Side-chain requirements of a nanobody against integration host factor subunit beta

A proline at the tip of a long, two-stranded arm is the most distinctive residue of this site on integration host factor subunit beta, a bacterial DNA-bending protein. The starting nanobody (VHH) was modelled against both the arm and the helical body of this target. Every structure and every effect on binding described here came from computation rather than experiment.

Target sequence: MKKSDFIDSLSNNLNNYSEIDISISADLIQKAIIDSLKKRHRIEIRGFGTFCIRDRKSIRARNPKSGESIELPKRSIPYFRASKLLKQRIN

Starting nanobody: QLQLVETGGGLVKPGGSLRLSCVVSGFNIELLALAWVRQAPGKELEWVSSIIPVLDETYYEDSVKGRFTISTDNAKNTLYLQMSSLKPEDTAVYYCAREEITDDGGIELHWGQGTQVTVSS

In silico complex, binder last:
Amino acid sequence: MKKSDFIDSLSNNLNNYSEIDISISADLIQKAIIDSLKKRHRIEIRGFGTFCIRDRKSIRARNPKSGESIELPKRSIPYFRASKLLKQRIN
Amino acid sequence: QLQLVETGGGLVKPGGSLRLSCVVSGFNIELLALAWVRQAPGKELEWVSSIIPVLDETYYEDSVKGRFTISTDNAKNTLYLQMSSLKPEDTAVYYCAREEITDDGGIELHWGQGTQVTVSS
């Protein structure tokens, strides 16, 4: 999800707040997510989703546009799982 | 929409250096899993290096360890590959790639248009 999409959603629901105040709040939220993931902690935002670190073993990954695939090594990657509520609100 | 634009390729003599750049738009790179992949003429795609910026973790294919350095500048939302001690076998189109975990738990790769690196006398 892009930062601008997030800010737009907040602005639509928070009348009487300036866009710059909403932007600062979004930056602080993103920083909190990043700080939590640096510690390999799971962070859940009710109604929105969960961020965590997942350990992935070596896997073959595909580019869906070209159909080409490549072997990726074992690594830990950040992962976001959208809540059921958020999935219903995204069209 | 996430977009990846690679630049910095060119012609360089063996032993030389190049720095590739990949400007990422549409998403904060600190929250991504990023990679460089390459394809030499007539060969299959080859993974080169990966970085997980939030964890400050880097990974390298054995043939490039000690010669290539992957890094990010989070303020510029840009991924880099610093290549040193270049060899003719490093000649390839280099792609900046993002990993995406799909809803079914698989992994998709998305990469940009690529930038040509040619190492020749």

Residues are numbered sequentially along each chain, not by an antibody scheme. Each round altered the reference, the best design up to that point, and was judged against it.

Round 1. Ile101Met and Leu109Gln altered the binder's CDR3, where Ile101 lay against target Ile77 and Tyr79, and Leu109 against target Ala61, Ile70 and Leu72. Predicted affinity was essentially unchanged, and the reference stood. Methionine additionally reached target Arg54 and Arg56, while glutamine kept a backbone hydrogen bond with target Arg62 but left Ile70 and Leu72. The effects may have cancelled.

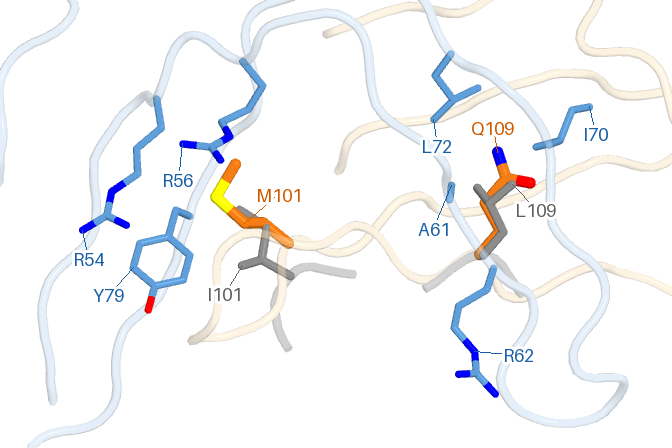
Leu109Gln and Ile101Met near target Arg54, Arg56, Ala61 and Tyr79, with old side chains gray, new ones orange and target residues blue. Each close-up shows one of several predicted models, with close polar atoms joined by dashes; the discussion ignores those that don't recur across predictions.

Round 2. Glu57Asp shortened a CDR2 side chain salt-bridged to target Arg40, and Leu109Tyr enlarged the leucine on the arm. The variant underperformed in silico. Tyrosine preserved the leucine's contacts, but aspartate only grazed target Arg40 and Ser76, suggesting that it was too short to sustain the bridge.

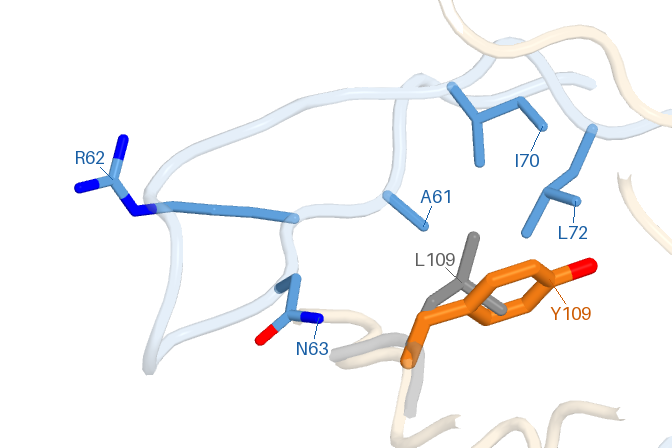
Leu109Tyr beside target Ala61, Arg62, Ile70 and Leu72.

Round 3. Gly26Gln and Leu32Ile changed CDR1 residues in marginal contact with target Lys2 and Pro78, respectively. A predicted gain followed, and both were carried forward. The new residues merely brushed the target's amino terminus and Pro78, and binder Glu30 lost its salt bridge to target Lys38, so the contacts did not explain the gain.

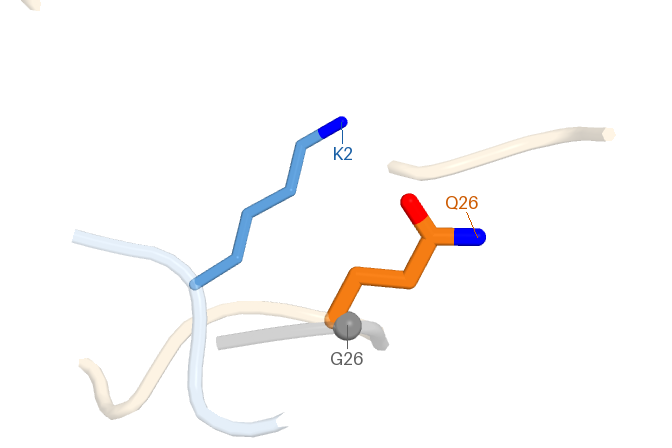
Gly26Gln beside target Lys2.

Round 4. Ile101Trp replaced the isoleucine on target Ile77 and Tyr79, while Glu108Asp shortened the CDR3 residue on target Pro64, the arm's tip. Predicted affinity increased, and this design became the reference. Aspartate stayed on the proline, whereas tryptophan extended to target Arg54 and Arg56 and hydrogen-bonded to the backbone of Pro78. Broader coverage of these strands plausibly helped, although neither change was tested alone.

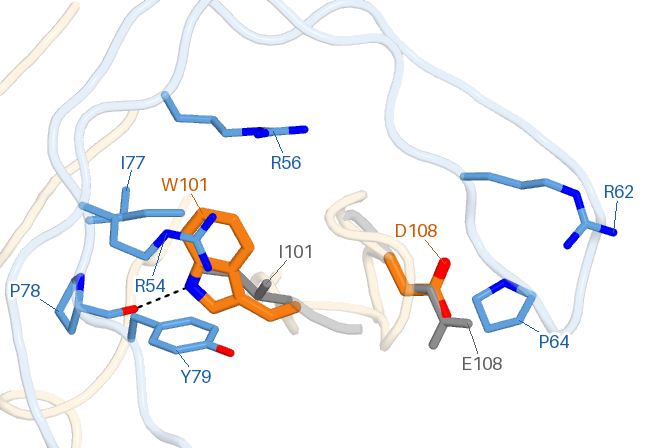
Ile101Trp and Glu108Asp among target Arg54, Arg56, Pro64, Pro78 and Tyr79.

Round 5. Glu57Tyr and His110Phe replaced the binder's partner for target Arg40 and a CDR3 histidine resting on target Pro64. The result was a large predicted loss. Phenylalanine remained on the proline, but tyrosine settled against target Ser76 without a salt bridge. Lost charge pairing was a likely contributor.

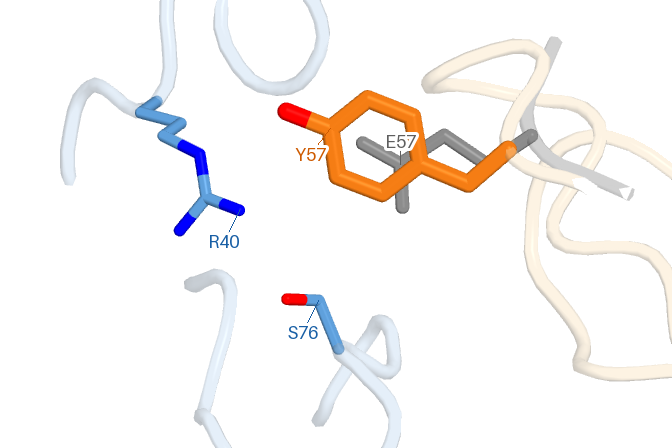
Glu57Tyr with target Arg40 and Ser76.

Round 6. Leu31Val trimmed a CDR1 contact with the target's helical Ile34, and Asp108Phe replaced the aspartate on target Pro64. This design was expected to be a much weaker binder. Both positions kept their partners, and phenylalanine added target Arg62, but binder Ala33 and Val54 parted from target Ile77 and Ile34, respectively. The pair may have loosened neighbouring hydrophobic packing.

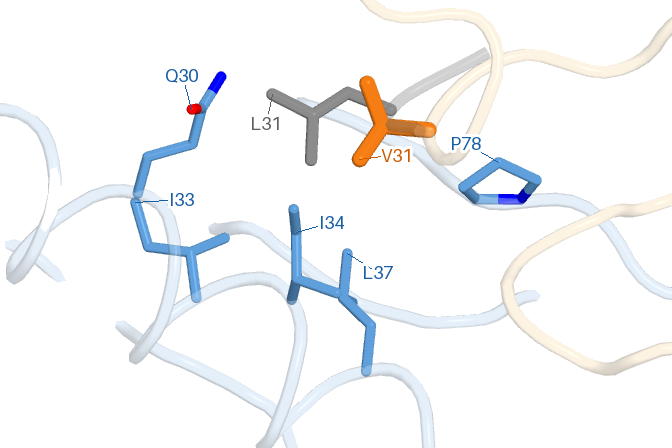
Leu31Val near target Gln30, Ile33, Ile34 and Leu37.

Round 7. Gly105Ser added a side chain where the CDR3 backbone hydrogen-bonded to target Arg56, and Asp108Glu restored glutamate at the Pro64 contact. Predicted affinity decreased. Glutamate still met the proline, but serine had no stable target contact, and binder Trp101 lost target Arg54. Glycine may have permitted a loop conformation that serine disfavored.

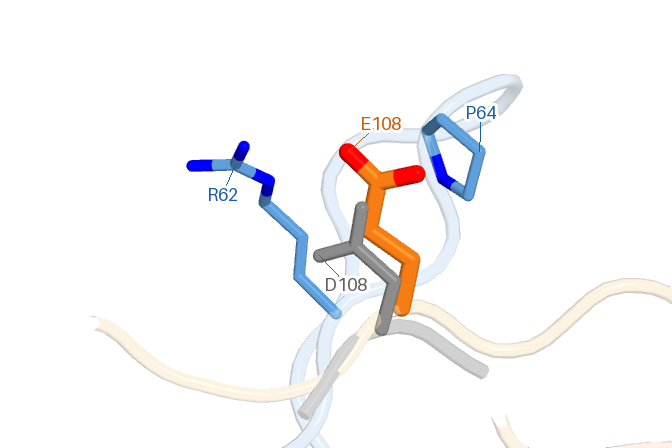
Asp108Glu beside target Arg62 and Pro64.

Round 8. Glu57Tyr and Gly105Ala changed the residues that engaged target Arg40 and Arg56. The combination underperformed the reference in silico. Tyrosine again lay on target Ser76, alanine only skimmed target Ile59, and both the salt bridge and the backbone hydrogen bond disappeared. Either absence could have accounted for the result.

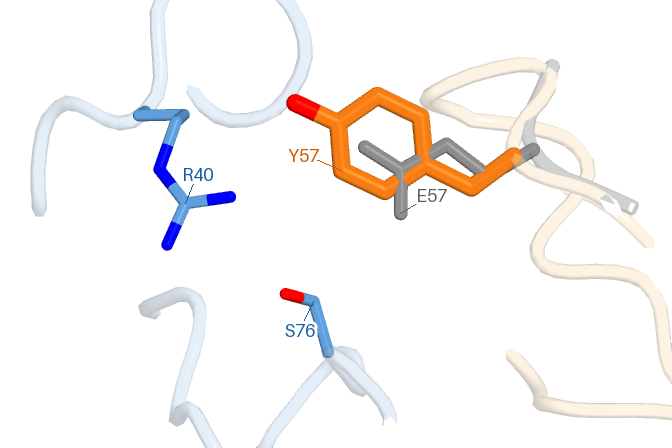
Glu57Tyr near target Arg40 and Ser76.

Round 9. Glu30Leu altered a CDR1 residue on target Ile34, and Trp101Leu replaced the ring spanning target Arg54, Arg56, Ile77 and Tyr79. The design was expected to be a stronger binder, and both changes entered the reference. The leucines retained those partners, although the hydrogen bond to target Pro78 was gone. Leu30 probably suited the nonpolar Ile34 better than an acid did, and Leu101 apparently covered its patch with less bulk, but their contributions could not be separated.

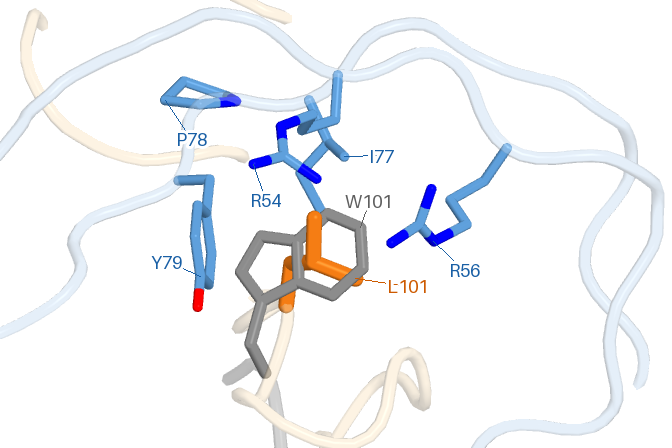
Trp101Leu among target Arg54, Arg56, Ile77 and Tyr79.

Round 10. Gln26Glu changed a residue by then resting on target Lys2, and Ile52Ser a CDR2 residue lying against target Ser76 and Pro78. There was a predicted loss. Glutamate made no lasting contact despite the nearby lysine, while serine hydrogen-bonded to the Ser76 backbone but left Pro78. That polar bond may have been a poor exchange for nonpolar packing.

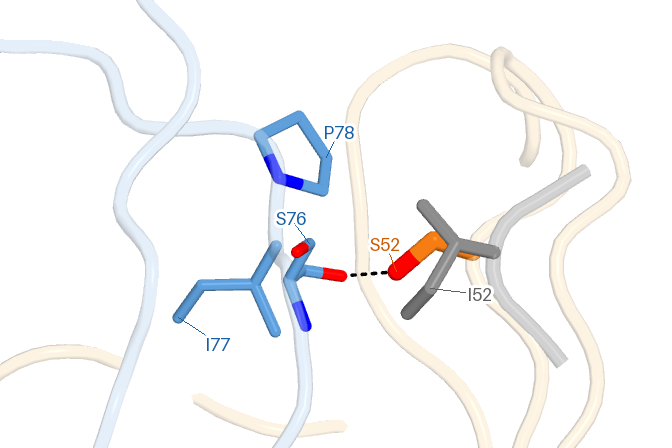
Ile52Ser beside target Ser76, Ile77 and Pro78.

Round 11. Leu31Val shortened a residue now against target Gln30, and Ile52Leu moved the branch point of the side chain on target Ser76 and Pro78. Predicted affinity decreased sharply. Leu52 kept both partners, but Val31 made only glancing contacts, and binder Val54 again lost target Ile34. The recurrence suggested that valine fitted poorly at position 31, without clearing Leu52.

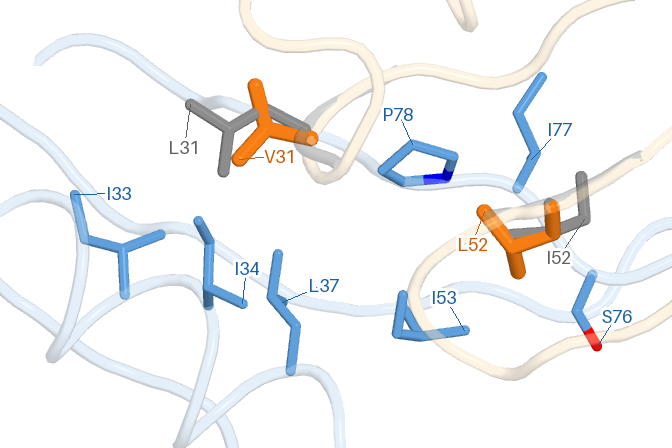
Ile52Leu and Leu31Val near target Ile34, Leu37, Ser76 and Pro78.

Round 12. Ala33Leu enlarged a CDR1 residue on target Ile77, and Leu101Trp returned tryptophan to the patch formed by target Arg54, Arg56, Ile77 and Tyr79. The variant underperformed by a wide margin in silico. Leu33 added target Pro78, but Trp101 reached neither arginine, and binder Asp103 lost its hydrogen bond to Tyr79. Since tryptophan had fitted alongside Ala33, the two larger residues probably crowded each other.

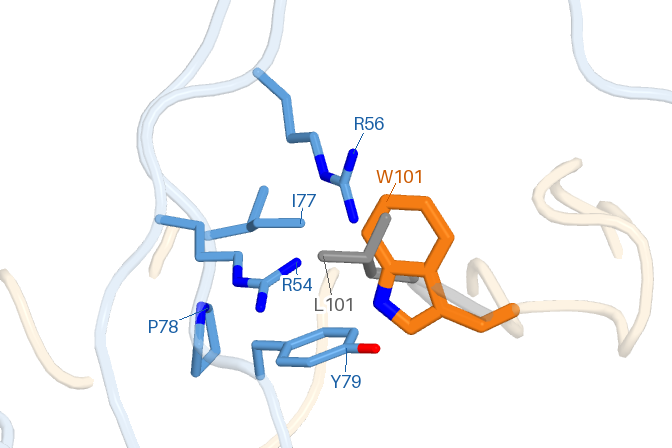
Leu101Trp with target Arg54, Arg56, Ile77 and Tyr79.

Round 13. Phe27Tyr added a hydroxyl to the CDR1 ring on target Met1 and Lys2, while Leu109Glu replaced the leucine on target Ala61 and Ile70. A large predicted loss resulted. Tyrosine held no steady contact, glutamate retained only Ala61, and binder residues 107 and 109 lost their backbone hydrogen bonds with target Arg62. Because glutamine and tyrosine at 109 had preserved that pairing, a charge on this nonpolar surface may have disrupted it.

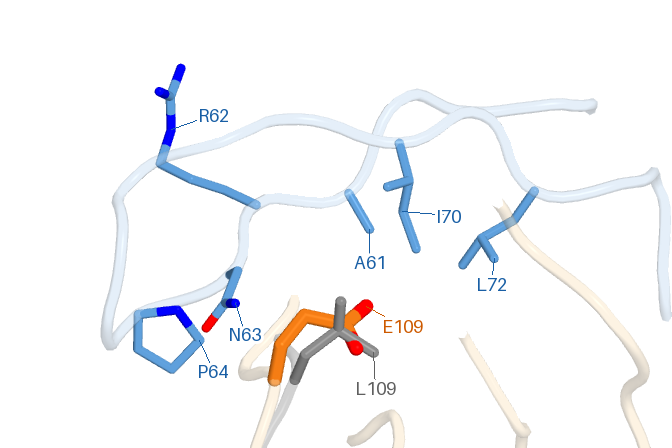
Leu109Glu beside target Ala61, Arg62, Ile70 and Leu72.

Round 14. Glu57Tyr, at the salt bridge to target Arg40, was combined with Leu101Ile, at the contact with target Arg54, Arg56, Ile77 and Tyr79. A far weaker binder was predicted. Tyrosine shifted to target Ile34 and Pro78, and isoleucine kept only Tyr79. The missing bridge and isoleucine's narrower coverage could both have mattered.

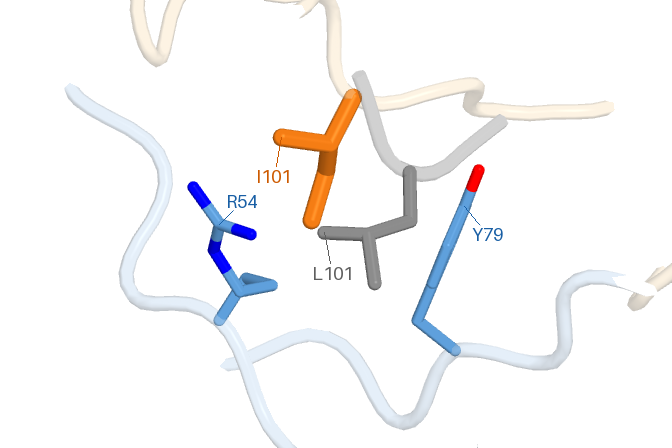
Leu101Ile near target Arg54 and Tyr79, with the old binder superimposed on the new pose.

Round 15. Asp103Val replaced the hydrogen-bond partner of target Tyr79, and Ile107Asp the CDR3 residue nestled among target Ile59, Ala61, Leu72 and Ile77. Predicted affinity decreased greatly. Valine touched Tyr79 without the bond, while aspartate formed a salt bridge with target Arg56 but left Ala61, Leu72 and Ile77. The new charge pair apparently could not repay those losses.

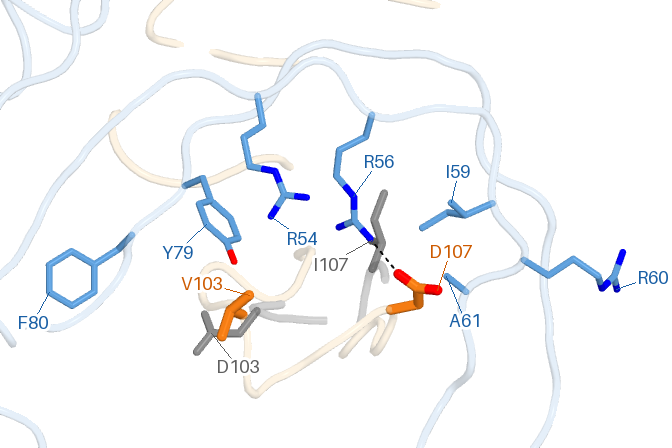
Ile107Asp and Asp103Val among target Arg56, Ile59, Ala61 and Tyr79.

Round 16. Asn28Phe enlarged a CDR1 residue on target Gln30, and Glu99Asp shortened a CDR3 residue that lay on target Leu72 and bridged to Arg75. The design underperformed heavily in silico. The Gln30 contact and salt bridge survived, but binder Asp99 and Trp47 both lacked contact with Leu72. The shorter acid may have shifted the arm, at a cost that new polar framework contacts did not offset.

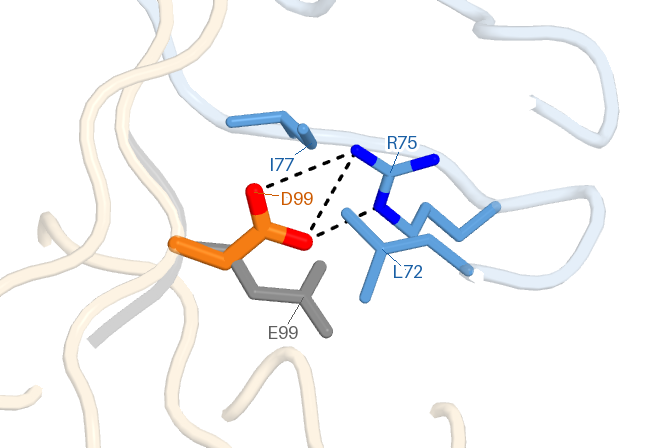
Glu99Asp beside target Leu72, Arg75 and Ile77.

The best design overall was that of round 9, which carried Gly26Gln, Glu30Leu, Leu32Ile, Ile101Leu and Glu108Asp. It showed a large predicted gain over the starting nanobody, and its interface was modelled with confidence.

Final nanobody: QLQLVETGGGLVKPGGSLRLSCVVSQFNILLIALAWVRQAPGKELEWVSSIIPVLDETYYEDSVKGRFTISTDNAKNTLYLQMSSLKPEDTAVYYCAREELTDDGGIDLHWGQGTQVTVSS

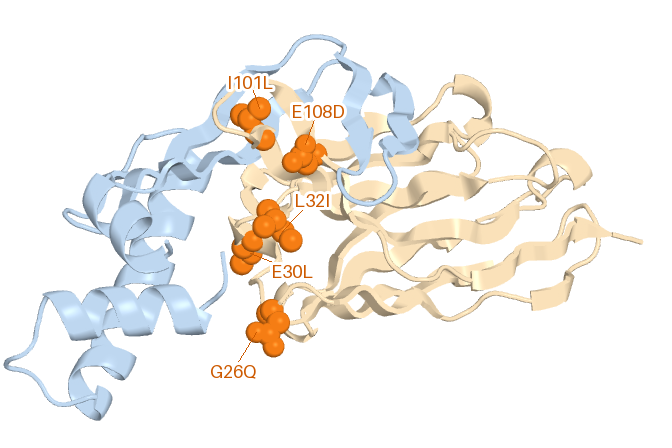
The final complex, with the target pale blue, the binder pale orange and side chains that differ from the start as orange spheres.

Because changes came in pairs, preferences at single positions remain inferences. Along the target's arm, the predictions favored nonpolar side chains at binder positions 107 and 109, with their backbones paired to target Arg62, and a full-length glutamate at 99 for target Leu72 and Arg75. Binder framework residues Val37, Leu45, Trp47 and Trp111 also lined the arm but were never varied. At the arm's base, they favored leucine at binder position 101, spanning target Arg54, Arg56, Ile77 and Tyr79, supported by the binder's small Ala33, hydrogen-bonding Asp103 and flexible Gly105.

Against the target's body, the predictions favored binder Glu57 for target Arg40, since every design that replaced it fared worse, together with nonpolar Phe27, Leu30, Leu31 and Ile52 on the binder. They disfavored shortening binder residues 31, 57 or 99, adding a side chain at 105, enlarging 33 and 101 together, and placing acids at 107 or 109, even where a new salt bridge formed.